# Reading a nanobody interface with KhpA

The starting design is a nanobody that sits against the RNA-binding protein KhpA, from the Terrabacteria group, mainly through its CDR3 loop.

Target sequence, possibly one domain of the protein: MKAFVEFVVRSVATRPEAVQVEEAEEAGVRVFRIRVAPEDVGRVIGRQGQVIQAMRTILRAVAARRGERVQVELAQEQPS

Starting nanobody: QVQLQESGGGLVQPGGSLRLSCAASGSTSGIDRMGWYRQAPGKQRELVAAIDRGGTAIYADSVKGRFTISRDNAKNTVYLQMNSLKPEDTAVYYCTALDQYTLIRYWGQGTQVTVSS

Numbering runs sequentially along each chain, with no antibody scheme. Every structure here, and every gain, loss or tie, is a computational estimate rather than a measurement.

Binder residues 100 to 105 run from the target's helices, around Ile45, Ile52, Gln53 and Arg56, to its strand at Val72, Glu73 and Leu74. Off to the side, the binder's Tyr37 hydrogen-bonds to target Glu26 and Arg33, while its Leu47 and Ile58 rest on target Glu26 and Ala27, respectively.

Each round makes substitutions in the reference, the best design so far, and is judged against it. The starting design is the first reference.

## Round 1: Gln100Glu/Leu103Gly

Is Gln100Glu/Leu103Gly predicted to hurt binding? Yes, severely. In the reference, the backbone of Gln100 hydrogen-bonds to target Gln53. Leu103 lies against target Ile52, Arg56 and Val72, and pairs its backbone with that of target Leu74. The variant cannot be placed reliably on the target, and this round alone cannot say which substitution is responsible.

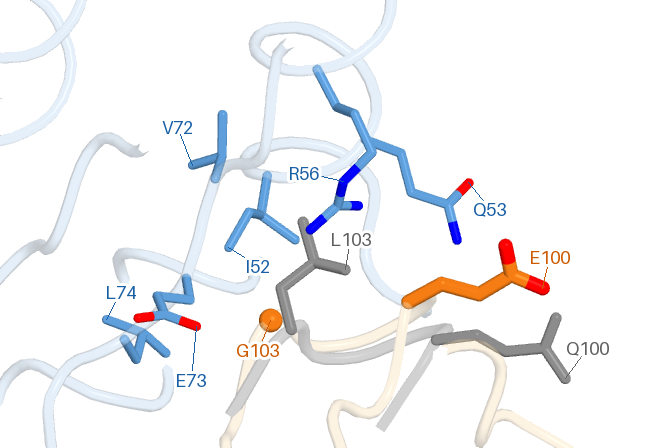
Gln100Glu/Leu103Gly near target Ile52, Gln53, Arg56 and Val72, with old side chains gray, new ones orange and target residues blue. Here and below, any dashes link polar atoms that lie close in one sampled model; only those that persist from model to model count as bonds in the text.

## Round 2: Leu103Gly

Would Leu103Gly alone make the binder better? Probably not; it looks far worse, again with no trustworthy pose. This substitution is therefore enough to explain the previous loss. Glycine removes the side chain that bridges the target's helix and strand, and probably also loosens the backbone that pairs with target Leu74.

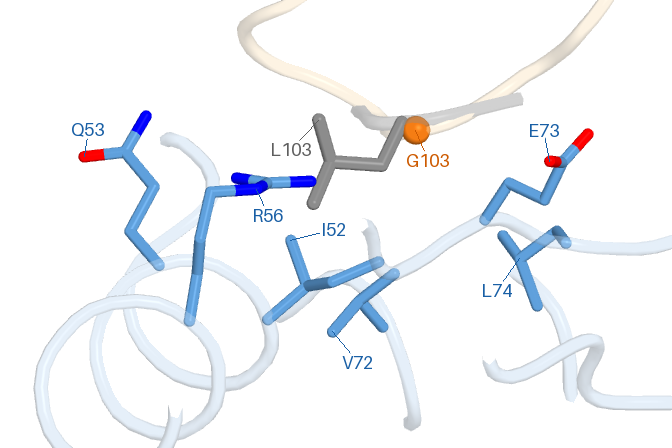
Leu103Gly beside target Ile52, Arg56, Val72 and Leu74.

## Round 3: Leu103Lys

Assume Leu103Lys is introduced: is binding predicted to drop? Yes, sharply, and no dependable pose emerges. Lysine has a long hydrocarbon stem but ends in a positive charge, which presumably suits neither the nonpolar target residues Ile52 and Val72 nor the positive Arg56 beside them.

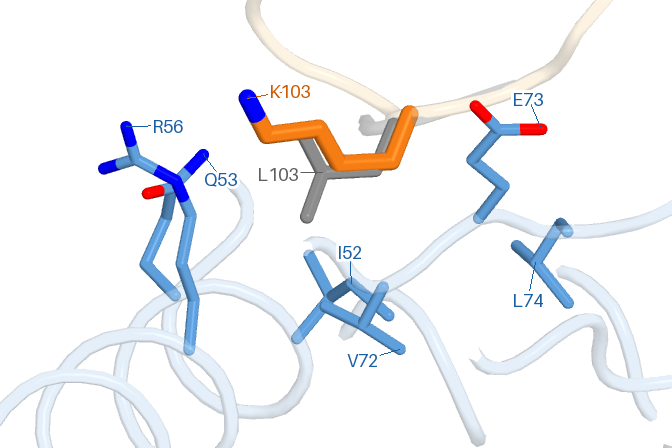
Leu103Lys with target Ile52, Arg56, Val72 and Leu74.

## Round 4: Thr102Pro

Is the predicted binding of Thr102Pro stronger or weaker? Much weaker. Thr102 rests on target Ile45, whereas the proline variant finds no convincing placement. Proline restricts the backbone and lacks an amide hydrogen, so it may distort CDR3 just before Leu103.

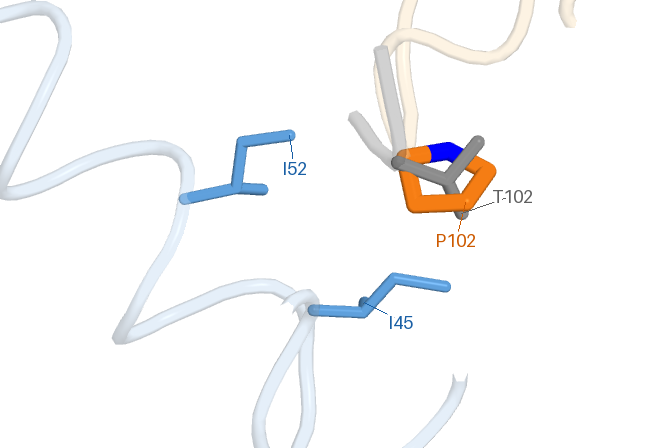
Thr102Pro next to target Ile45 and Ile52.

## Round 5: Tyr59Ile/Ile104Met

Is Tyr59Ile/Ile104Met expected to harm binding? No, it is essentially neutral. In CDR2, Tyr59 only grazes target Ala27, and isoleucine makes no lasting contact. Met104 keeps the packing of Ile104 on target Leu74 and Gln76 but lets go of Ile45.

Elsewhere, binder Leu98 gains packing on target Glu73, and the backbone of Trp107 bonds to target Gln76, while binder Leu47 and Ile58 lose their contacts. These shifts may cancel, and the reference stays.

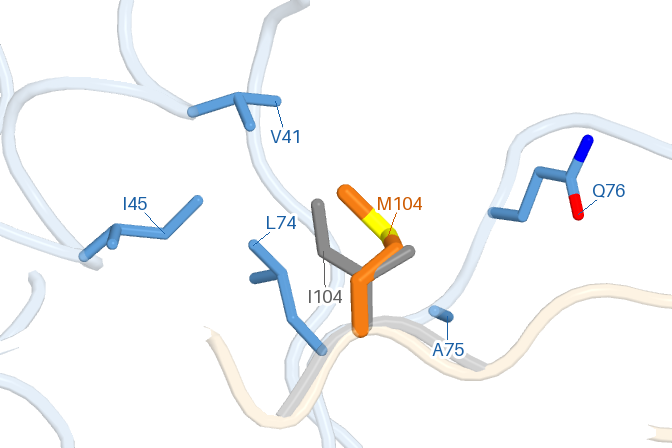
Ile104Met among target Val41, Ile45, Leu74 and Gln76.

## Round 6: Thr102Ile/Tyr106His

Would Thr102Ile/Tyr106His improve the binder? Probably not; it looks unchanged. Isoleucine branches at the beta carbon as threonine does, and it also packs on target Ile45, suggesting that the hydroxyl is dispensable. Neither residue at 106 touches the target steadily. Binder Arg45 gains a hydrogen bond to target Gln78, while Arg105 loses its backbone bond to target Leu74.

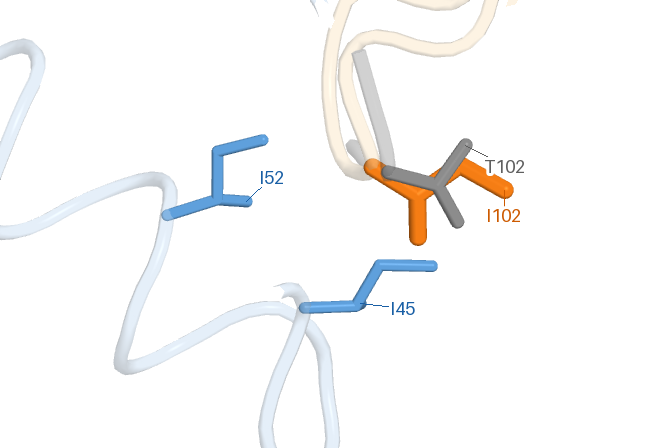
Thr102Ile alongside target Ile45 and Ile52.

## Round 7: Leu103Ile

With Leu103Ile in place, is binding predicted to fall? Yes, steeply, and the pose becomes unreliable. Isoleucine matches leucine in size and nonpolar character but branches closer to the backbone. The inference is that the site formed by target Ile52, Arg56 and Val72 is sensitive to shape as well as hydrophobicity.

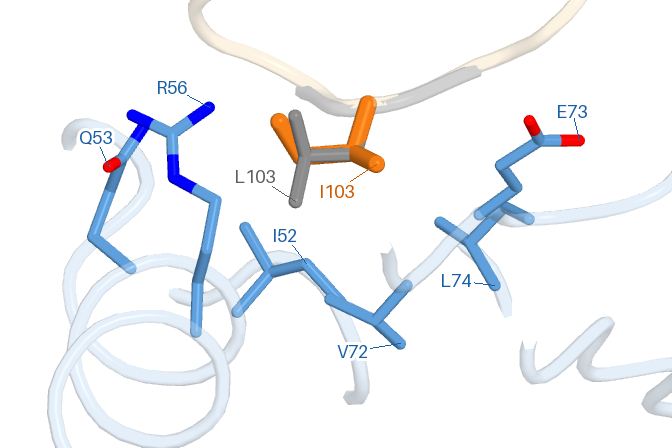
Leu103Ile facing target Ile52, Arg56 and Val72.

## Round 8: Tyr101His

Which word fits the modelled binding of Tyr101His, stronger or weaker? Neither; it is about equal. Both residues hydrogen-bond to target Gln53 through the backbone, which may be why exchanging the rings matters little. Binder Ile58 slips off target Ala27 at no evident cost, and the starting design remains the reference.

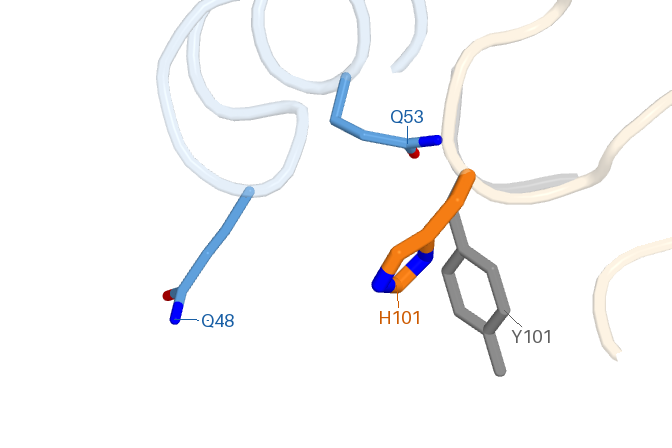
Tyr101His near target Gln48 and Gln53.

## Round 9: Gln100Glu/Tyr101Leu

Does Gln100Glu/Tyr101Leu hurt predicted binding? No, it helps. Both positions keep their backbone bonds to target Gln53, and both add side-chain contacts. Glu100 forms a salt bridge with target Arg56, which neutral glutamine cannot do, and Leu101 settles against Gln48 and Gly49 in a target loop. The binder's Arg33, in CDR1, also gains a hydrogen bond to target Gln71.

Either substitution could contribute, so the credit belongs to the pair. Both are carried into the new reference.

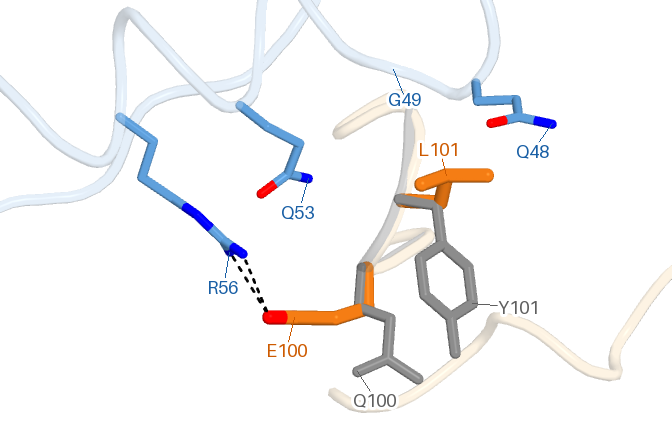
Gln100Glu/Tyr101Leu with target Gln48, Gly49, Gln53 and Arg56.

## Round 10: Leu98Gln

Would Leu98Gln make a better binder? Probably, yes. Leu98, early in CDR3, only brushes target Gln71 and Glu73. Glutamine hydrogen-bonds to the backbone of target Val72, and the binder's Arg33 now packs on target Gln71. An exposed strand edge offers polar backbone groups, which plausibly suit an amide better than a hydrocarbon. Gln98 joins the reference.

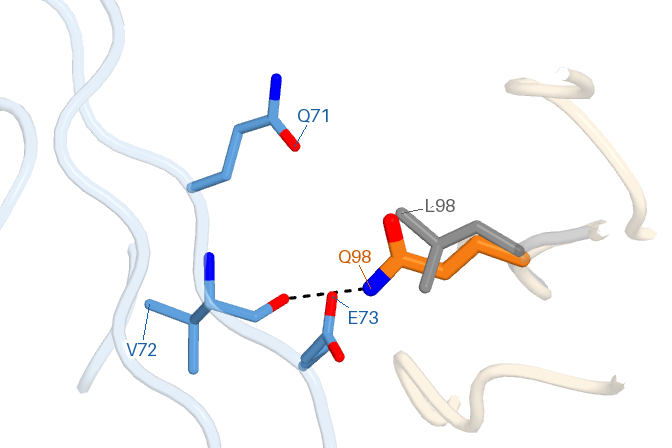
Leu98Gln beside target Gln71, Val72 and Glu73.

## Round 11: Glu100Phe/Ile104Val

Suppose Glu100Phe/Ile104Val is introduced: is binding expected to drop? Yes, it is predicted to decline. Phe100 keeps the backbone bond to target Gln53 but gives up the salt bridge with Arg56. The shorter Val104 still touches target Leu74 and Gln76 but no longer reaches Ile45.

Binder Arg105 gains a backbone bond with target Gln76, and Ile58 leaves target Ala27. The lost salt bridge is a plausible cause, though the two substitutions cannot be separated.

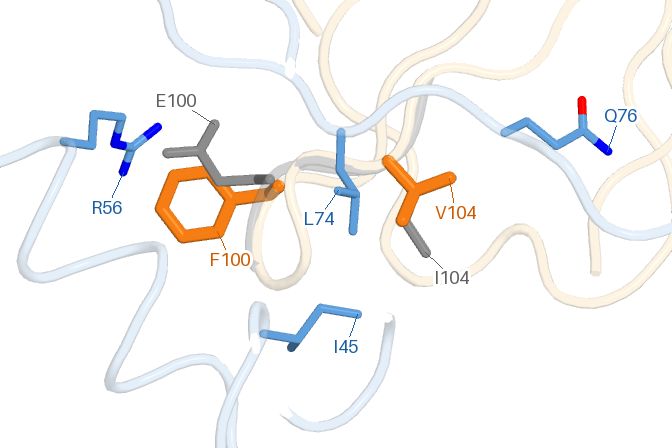
Glu100Phe/Ile104Val with target Ile45, Arg56, Leu74 and Gln76.

## Round 12: Leu103Met

Is Leu103Met modelled to bind more strongly or more weakly? More weakly. Methionine keeps the packing on target Ile52, Arg56 and Val72 and the backbone bond with Leu74, so the contacts do not explain the loss. Its flexible, unbranched chain may fill the site less snugly.

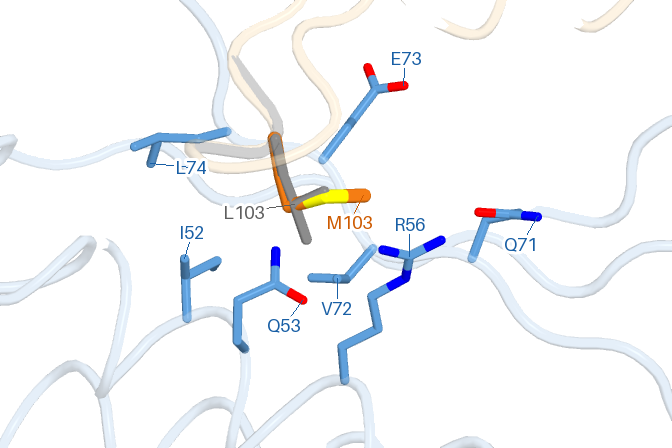
Leu103Met among target Ile52, Arg56, Val72 and Leu74.

## Round 13: Thr102Phe

Is Thr102Phe predicted to damage binding? Yes, badly. Phenylalanine keeps the contact with target Ile45 and extends to Gln48 and Gly49, but binder Leu101 loses its hold on that same Gly49. The ring seems to crowd its neighbor, a reminder that touching more of the target need not mean fitting it better.

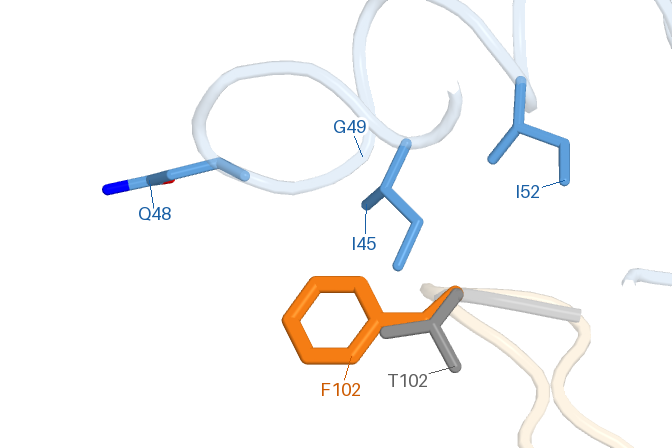
Thr102Phe against target Ile45, Gln48, Gly49 and Ile52.

## Round 14: Arg105Phe

Would Arg105Phe improve the design? Probably, yes. Arg105 packs on target Glu73, forms a salt bridge with it and pairs its backbone with target Leu74. Phenylalanine gives up the salt bridge but keeps the other interactions, and binder Trp107 gains packing on target Pro79.

An exposed salt bridge can be worth little, since water competes for both charges, and a flat ring may cover the strand more effectively. Phe105 is carried forward in the reference.

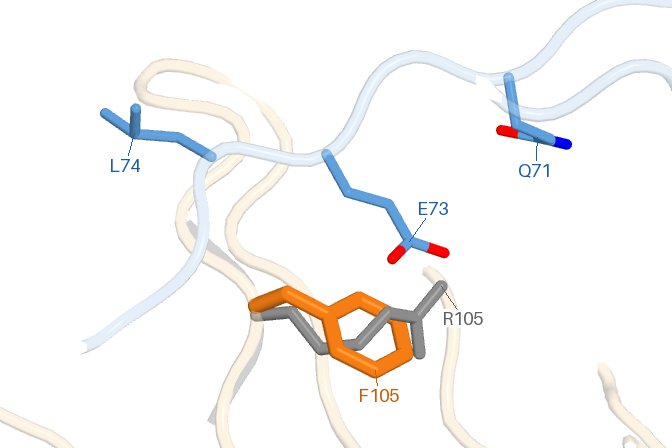
Arg105Phe over target Gln71, Glu73 and Leu74.

## Round 15: Thr102Asp

If Thr102Asp is introduced, is binding predicted to drop? Yes, by a wide margin, and the variant has no reliable pose. Threonine offers a methyl group to pack with target Ile45. Aspartate would bring a charge to that nonpolar surface, probably shedding water without finding a partner.

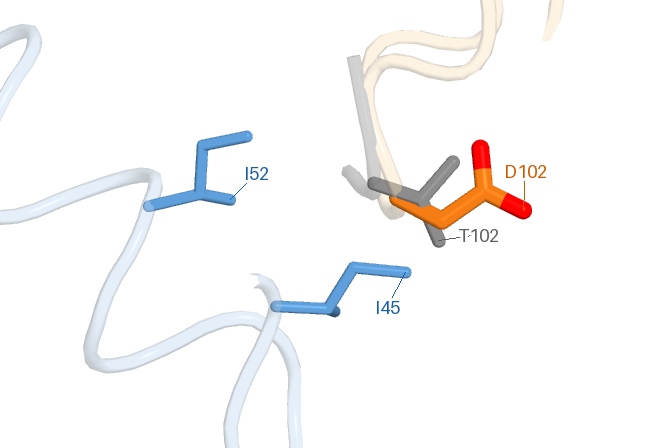
Thr102Asp laid onto the earlier design's pose, with target Ile45 and Ile52.

## Round 16: Leu103Thr

Stronger or weaker: what is the prediction for Leu103Thr? Weaker. Threonine still touches target Ile52 and Arg56, keeps the backbone pairing with Leu74 and adds a hydrogen bond to that residue's backbone, but it misses Val72. Binder Glu100 gains a backbone bond to target Arg56, while Trp107 leaves target Pro79. The added polar contacts apparently do not replace leucine's fit.

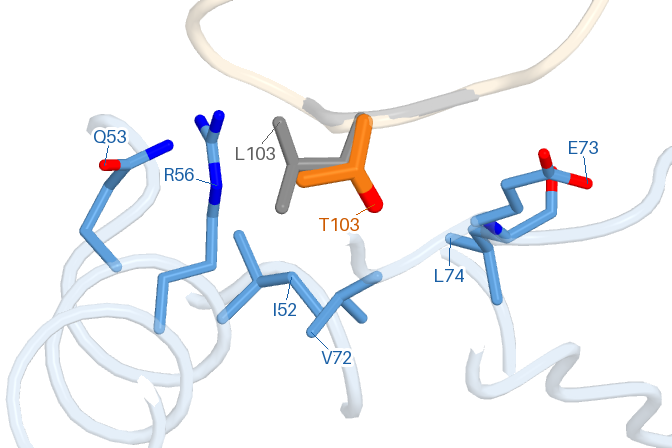
Leu103Thr near target Ile52, Arg56, Val72 and Leu74.

## Round 17: Tyr59Ser

Is Tyr59Ser expected to weaken binding? No, it is essentially neutral. Tyrosine and serine both make only glancing contact with target Ala27. This CDR2 position appears too peripheral for its size to matter much, and the reference keeps Tyr59.

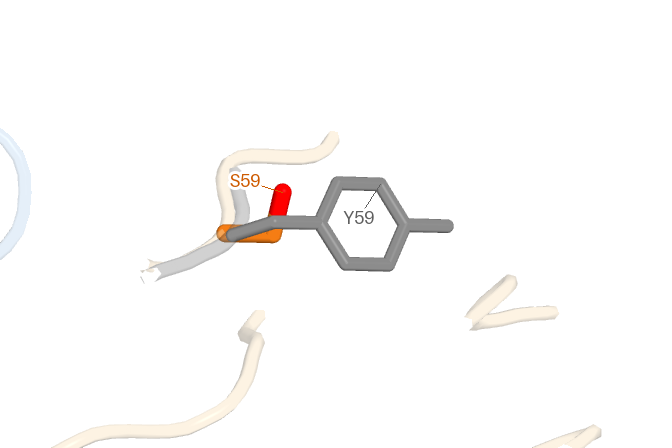
Tyr59Ser, with no target residue close enough to be drawn.

## Round 18: Leu103Val/Phe105Tyr

Would Leu103Val/Phe105Tyr make the binder better? Probably not; it looks far worse. Val103 keeps leucine's contacts and also touches target Glu73 and Leu74. Tyr105 makes the same contacts as phenylalanine, and binder Glu100 gains a backbone bond to target Arg56.

Nothing in these contacts explains the decline. The other results at 103 make valine the likelier cause, but the tyrosine is not tested alone.

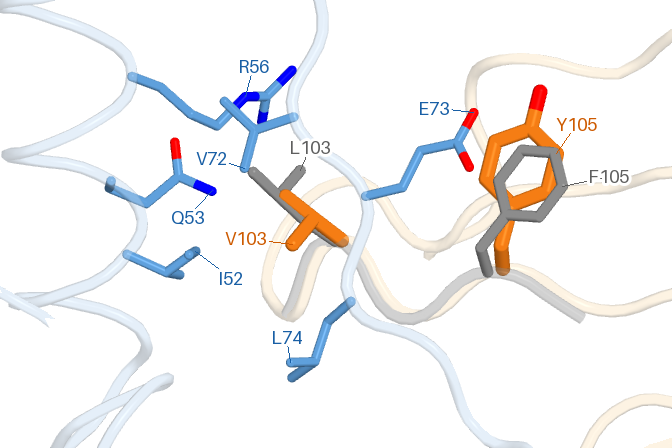
Leu103Val/Phe105Tyr with target Ile52, Arg56, Val72, Glu73 and Leu74.

## The resulting design

The best design overall is the reference from round 14, carrying Leu98Gln/Gln100Glu/Tyr101Leu/Arg105Phe.

Its sequence: QVQLQESGGGLVQPGGSLRLSCAASGSTSGIDRMGWYRQAPGKQRELVAAIDRGGTAIYADSVKGRFTISRDNAKNTVYLQMNSLKPEDTAVYYCTAQDELTLIFYWGQGTQVTVSS

It is predicted to bind far better than the starting design, with a confidently modelled interface. In this model the binder's Arg33 forms a salt bridge with target Glu73, the former partner of Arg105, and binder Tyr106 packs on target Gln76.

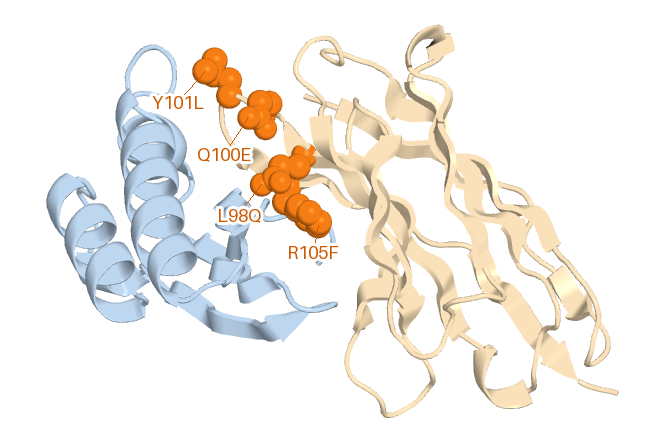
The whole final complex, with the target pale blue, the binder pale orange and side chains that differ from the start as orange spheres.

## What KhpA wants from a binder

The predictions favor a CDR3 that pairs its backbone with target Leu74 and sets leucine at 103 against target Ile52, Arg56 and Val72. Every replacement tried there fares worse, even close relatives. At 102 they favor a compact, beta-branched residue on target Ile45: threonine, or perhaps isoleucine. Proline, aspartate and phenylalanine are the ones to avoid there.

Around this core, they favor glutamine at 98 to bond with the backbone of target Val72, and phenylalanine at 105 to lie on target Glu73. Glutamate at 100, facing target Arg56, and leucine at 101, against target Gln48 and Gly49, are supported as a pair. Position 104 keeps a nonpolar side chain on target Leu74 and Gln76, with isoleucine also reaching Ile45.

Binder Tyr37 retains its bonds to target Glu26 and Arg33, though no round tests it, and position 59 appears permissive. Throughout, the predictions reward a side chain that fits its patch of KhpA over one that merely adds contacts.